# Designing a minibinder for a bacterial dehydratase

How do you cover an oily patch that is edged with positive charge? That is the problem posed by this site on 3-hydroxydecanoyl-[acyl-carrier-protein] dehydratase from Afipia carboxidovorans. Leucine, methionine and phenylalanine side chains lie close to arginines and a lysine, so a binder must bury nonpolar surface while accommodating charged groups that like water.

The target sequence: MRERQNSYEYEDLLACGRGELFGPGNAQLPLPPMLMFDRIVEITETGGEFGKGVIRAELDVKPDLWFFGCHFKGDPVMPGCLGLDALWQMVGFFLGWTGGSGRGRALGLGDLKFSGQVLPHVMRVQYHIDMKRIMRSRLVLGVADGWLSTDGEIIYRATDLKVGLFQQDAAAQAGK

The starting minibinder, 67 residues long: SSWKQYLIDLRAAVTEEFIEEARRLIAAGDKDGLAEAQEDHRIQIEVLNKAIQRVIEKGDTPEGISV

The binder presents two helices and a C-terminal tail. Helix 1 lies against the target's R138, L139 and F166, helix 2 against R133, M135 and L141, and the tail near R105. Each variant is compared with the parent sequence, meaning the best design so far, and mutated positions always belong to the binder. Every structure here, and every gain, loss or tie, is a computational estimate rather than a measurement.

## 1. E17→Y/E39→W

What happens when two glutamates become aromatic? E17 hydrogen-bonds to the target's S137 and the backbone of R138, while E39 rests against R133.

Predicted binding is about the same, and the parent sequence stays. Y17 touches S137 without either hydrogen bond, and W39 still lies on R133. The binder's P62 gains a backbone hydrogen bond to R105, so gains and losses may cancel.

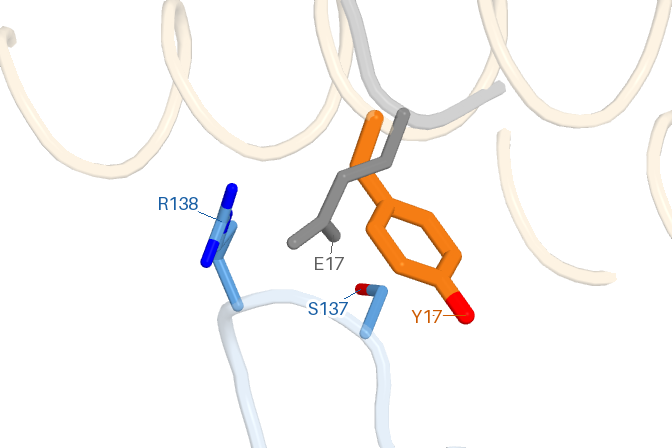
E17→Y beside the target's S137 and R138, with the old side chain gray, the new one orange and target residues blue. Dashes in these pictures mark polar contacts in a single prediction; only those that persist from model to model count as bonds in the text.

## 2. A13→V/D40→A

Suppose one helix gains a little bulk and the other gives up a charge? A13 touches the target's R138, and D40 forms a salt bridge with R133 while lying against M135.

This variant is a poorer predicted binder. V13 still reaches R138 and A40 still reaches M135, but the salt bridge is gone. That loss is the likeliest cause, though the paired mutations leave it unproven.

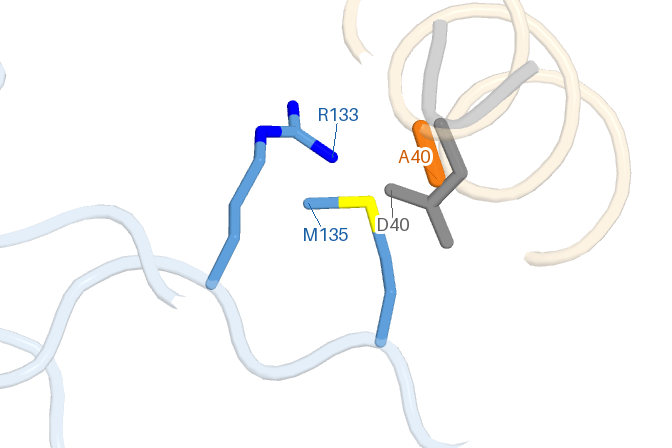
D40→A with the target's R133 and M135.

## 3. Q44→M/V47→F

How does helix 2 respond to more nonpolar surface? Q44 contacts the target's M135 and L139 and hydrogen-bonds to S137 and the L139 backbone. V47 sits on L107 and L141.

A poorer predicted binder results. M44 keeps its neighbours but loses the hydrogen bonds, and F47 leaves L141 and reaches L139 and F166. The binder's W3 and L7 both lose F166, suggesting that the new ring competes with helix 1 for space.

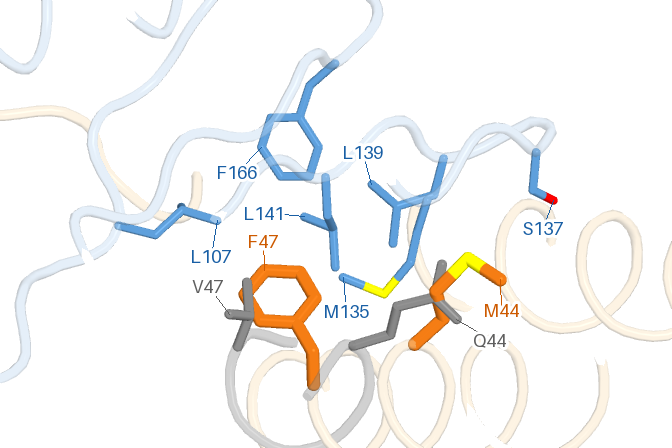
Q44→M/V47→F among the target's L107, M135, S137, L139, L141 and F166.

## 4. S1→G

What does removing the first side chain do? S1 only grazes the target's A171, A172, A174 and G175.

The variant is a better predicted binder and becomes the parent sequence. G1 makes no lasting contact, while at the far end of the binder P62 gains a backbone hydrogen bond to R105. A freer N-terminus may let the binder settle differently, but the local contacts do not explain the gain.

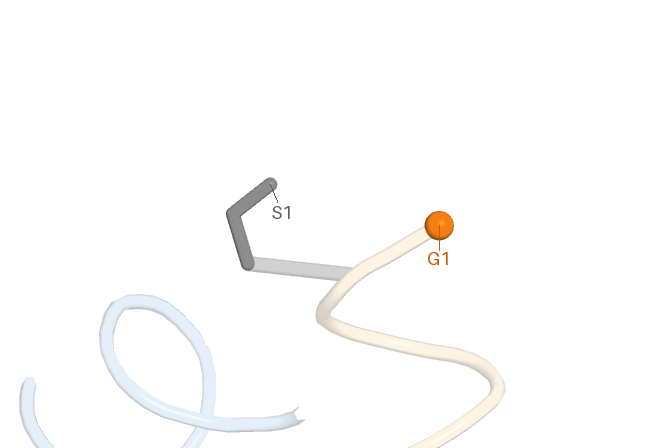
S1→G, with the old binder laid onto the new pose and no target residue close enough to draw.

## 5. P62→A

Can alanine stand in for proline in the tail? P62 uses its backbone to hydrogen-bond to the target's R105.

The substitution yields a poorer predicted binder. A62 has no regular partner, and the binder's V67 loses its backbone hydrogen bond to A106 and its contacts with A106 and L107. Proline restricts backbone rotation, so it probably helps hold the tail in place.

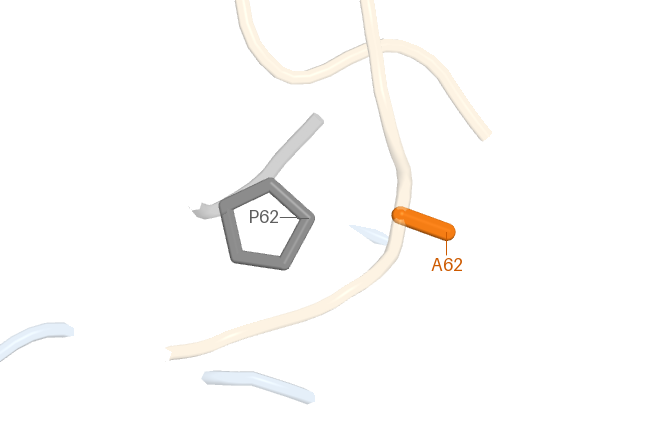
P62→A, with the old binder laid onto the new pose and no target residue near enough to show.

## 6. G64→A/V67→F

What if the tail carries larger side chains? G64 has no consistent target contact. V67 touches the target's W88, A106 and L107 and forms a backbone-to-backbone hydrogen bond with A106.

The variant is neither a better nor a poorer predicted binder, and is not kept. A64 stays out of contact, while F67 touches W88, L107 and G108 and retains the hydrogen bond. There seems to be room for a ring, with no evident reward.

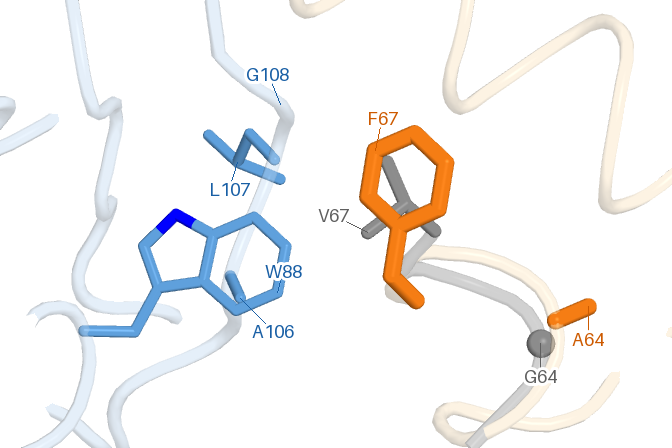
G64→A/V67→F with the target's W88, A106, L107 and G108.

## 7. V14→I/R54→A

What follows from lengthening a valine and trimming an arginine? V14 brushes the target's S137, R138 and L139, and R54 hydrogen-bonds to the backbone of L107.

This is a far poorer predicted binder. I14 is as marginal as valine was, but A54 has no steady contact, and the binder's P62, I65 and S66 all let go of R105. R54 may help position the tail, although a contribution from I14 cannot be excluded.

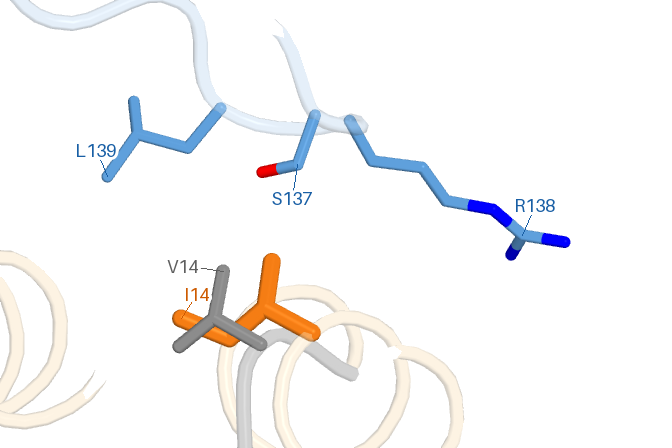
V14→I near the target's S137, R138 and L139.

## 8. K4→R

Does it matter which positive residue occupies position 4? K4, in helix 1, has no regular contact with the target.

Predicted binding is essentially unchanged, so lysine stays. R4 finds no partner either, as one would expect when a charge is preserved away from the interface.

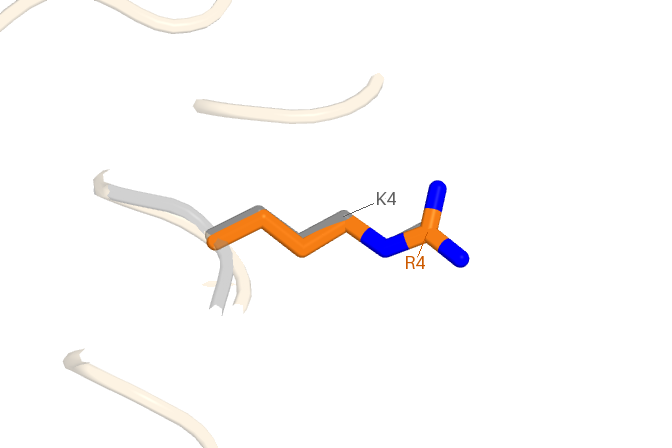
K4→R, with no target residue close enough to draw.

## 9. L10→P

How does proline fare within helix 1? L10 nestles against the target's R138, L139 and F166.

The result is a far poorer predicted binder, with no reliable pose from which to read contacts. Proline lacks the backbone NH that a helix needs and cannot match leucine's reach, so it probably disturbs both the helix and a central nonpolar contact.

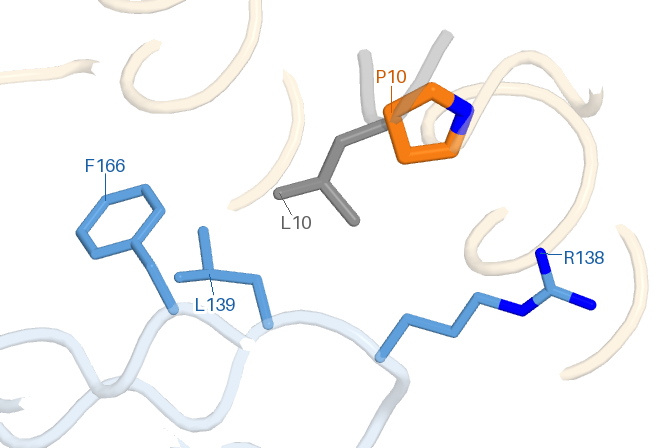
L10→P with the target's R138, L139 and F166.

## 10. Q5→K

What about adding a positive charge near the N-terminus? Q5 lies against the target's A174.

Lysine makes this a poorer predicted binder. K5 still touches A174, and the only contact lost is the distant hydrogen bond from the binder's P62 to R105. Extra positive charge may be unwelcome near a basic site, but the contacts offer no clear explanation.

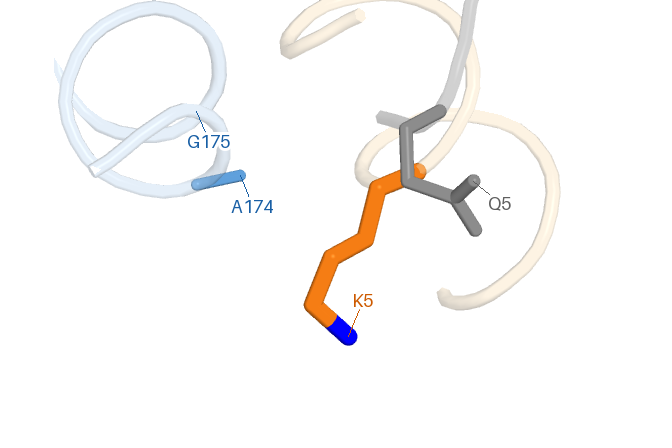
Q5→K beside the target's A174 and G175.

## 11. E63→F

How does an aromatic ring compare with an acid in the tail? E63 makes only glancing contact with the target's R105.

The variant is a poorer predicted binder. F63 does reach R105, L107 and F166, and its backbone hydrogen-bonds to R105, but the binder's P62 and I65 lose their hold on that arginine. The ring appears to rearrange the tail, and it also removes a negative charge near R105. More contacts at one position need not make a better interface.

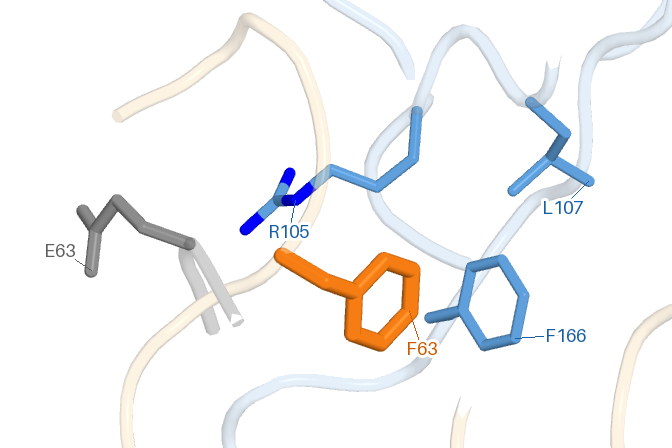
E63→F with the target's R105, L107 and F166, the old binder laid onto the new pose.

## 12. Q44→L/G64→A

What do leucine in helix 2 and alanine in the tail do together? Q44 here touches the target's M135 and L139 and hydrogen-bonds to S137, while G64 has no steady partner.

Together they give a better predicted binder, which becomes the parent sequence. L44 gives up the hydrogen bond but adds L141 to M135 and L139, a plausible gain for a nonpolar side chain among nonpolar neighbours. A64 remains out of contact, though it could stiffen the tail, so neither mutation can take sole credit. The bond from the binder's P62 to R105 disappears and is evidently dispensable.

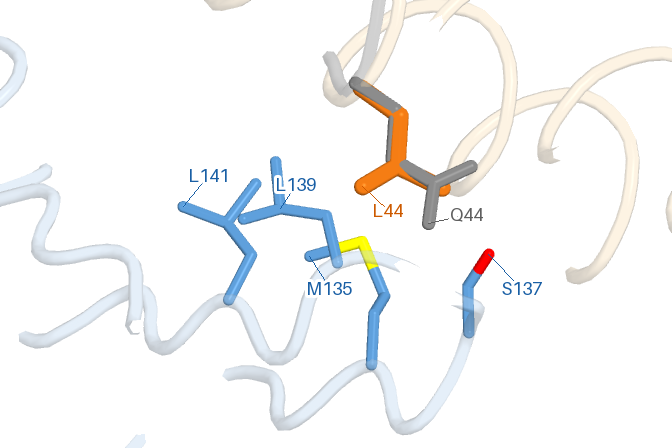
Q44→L among the target's M135, S137, L139 and L141.

## 13. D40→Y

Can tyrosine take over from aspartate? D40 pairs with the charge of the target's R133 and touches M135.

The swap produces a far poorer predicted binder. Y40 lies against both residues but forms no salt bridge, and the binder's E36 also loses its salt bridge and hydrogen bond to R133. A regained bond from R54 to the L107 backbone does not compensate. Together with variant 2, this suggests that R133 needs an acidic partner here.

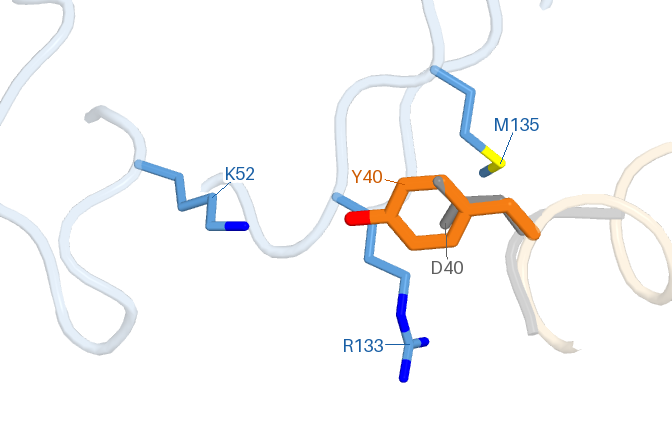
D40→Y with the target's K52, R133 and M135.

## 14. L10→F/V14→L

What happens when two nonpolar residues on helix 1 grow? L10 contacts the target's R138, L139 and F166, and V14 skims S137, R138 and L139.

The pair makes a far poorer predicted binder. F10 keeps the same partners and L14 meets R138, but the binder's Y6 loses F166, while S2 and E17 lose hydrogen bonds to the backbones of A171 and R138. The added bulk probably shifts the helix.

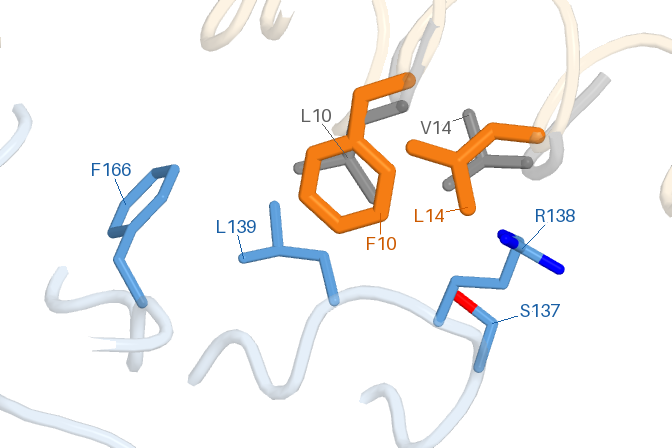
L10→F/V14→L against the target's S137, R138, L139 and F166.

## 15. E63→V

How does a small nonpolar residue behave at position 63? E63 is only just in touch with the target's R105.

This variant is a far poorer predicted binder. V63 likewise grazes R105, but farther away the binder's Y6 loses F166, I43 loses K162 and V47 loses L141. Both replacements of E63 remove its charge, so attraction to R105 or an influence on the tail's shape may matter more than direct contact.

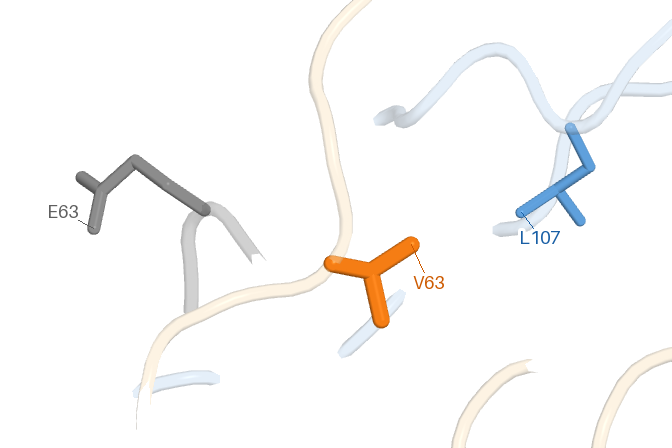
E63→V near the target's L107, with the old binder laid onto the new pose.

## 16. L44→G

What if position 44 has no side chain at all? L44 sits among the target's M135, L139 and L141.

Glycine gives a poorer predicted binder. G44 scarcely reaches L139 and L141 and leaves M135 altogether. The likely costs are an unfilled nonpolar hollow and a less stable helix, which supports a useful role for leucine.

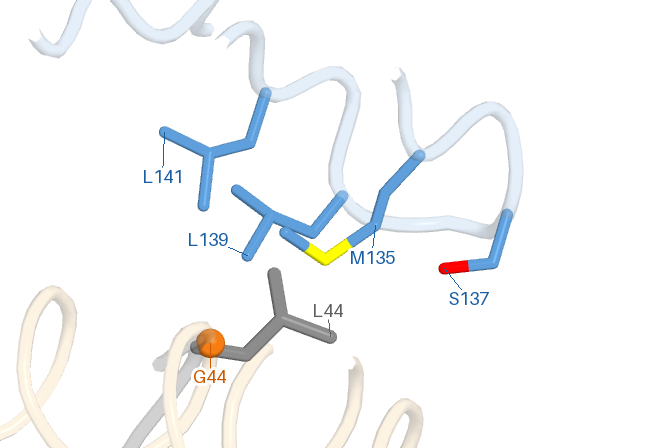
L44→G with the target's M135, S137, L139 and L141.

## 17. A13→T

What difference does a small, branched polar residue make? A13 rests on the target's R138.

The variant ties with the parent sequence as a predicted binder, and alanine stays. T13 keeps the same contact. Because threonine resembles valine in shape, this hints that D40→A was the costly half of variant 2.

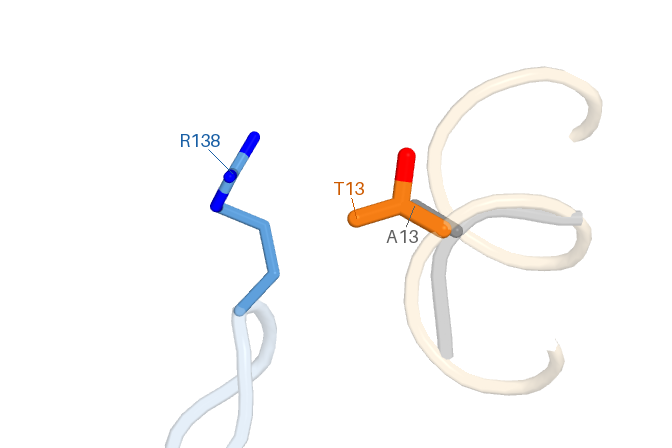
A13→T beside the target's R138.

## 18. G1→I/E17→F

How do nonpolar residues fare at opposite ends of the helix 1 contact surface? G1 lightly touches the target's A171 and A174, and E17 lies against R138 and hydrogen-bonds to its backbone.

The outcome is a poorer predicted binder. I1 only grazes A174, and F17 trades R138 for S137. The binder also loses the hydrogen bond from S2 to A171 and the salt bridge from E36 to R133. Since an aromatic residue at 17 was tolerated in variant 1, position 1 may be responsible, but neither mutation is isolated.

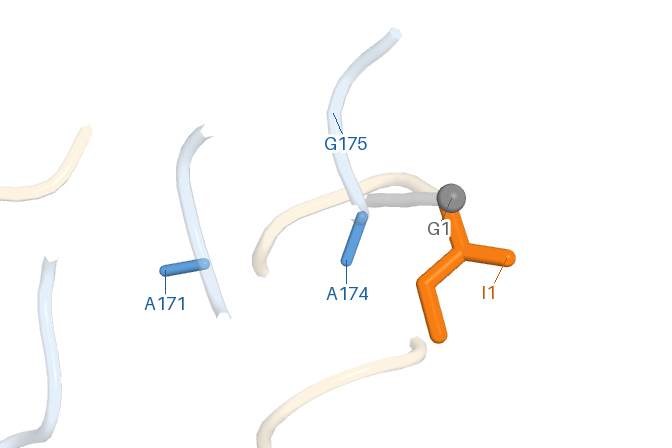
G1→I near the target's A171, A174 and G175.

## What this target wants from a binder

The best design is variant 12, carrying S1→G/Q44→L/G64→A. It is a far better predicted binder than the starting design, and its interface is modelled with confidence.

Its sequence: GSWKQYLIDLRAAVTEEFIEEARRLIAAGDKDGLAEAQEDHRILIEVLNKAIQRVIEKGDTPEAISV

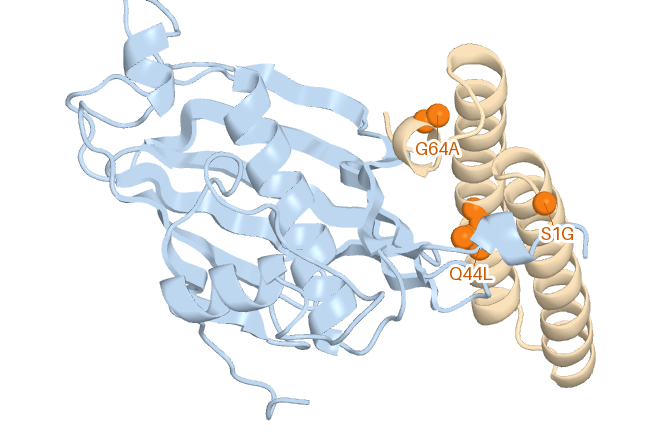
The final complex, with the target pale blue, the binder pale orange and side chains that differ from the start as orange spheres.

The predictions favor a closely fitted nonpolar centre. On the binder, Y6, L7 and L10 cover the target's F166, and L10 also meets L139. L44 fills the space by M135, L139 and L141, with I43, V47 and L48 nearby. Medium-sized aliphatic residues suit positions 10, 44 and 47, whereas variants with phenylalanine at 10 or 47, proline at 10 or glycine at 44 all lose ground.

Around that centre, the predictions favor acids near the target's arginines, especially the binder's D40, with E36, at R133, and E63 near R105. They also favor keeping P62 and probably R54, which seem to position the tail so that V67 can pair with the target's A106 backbone. Glycine is preferred at position 1, and glutamine over lysine at 5, while positions 4, 13 and 67 appear more forgiving. The changes to avoid are those that exchange D40 or E63 for an uncharged side chain, or add bulk that displaces neighbouring contacts.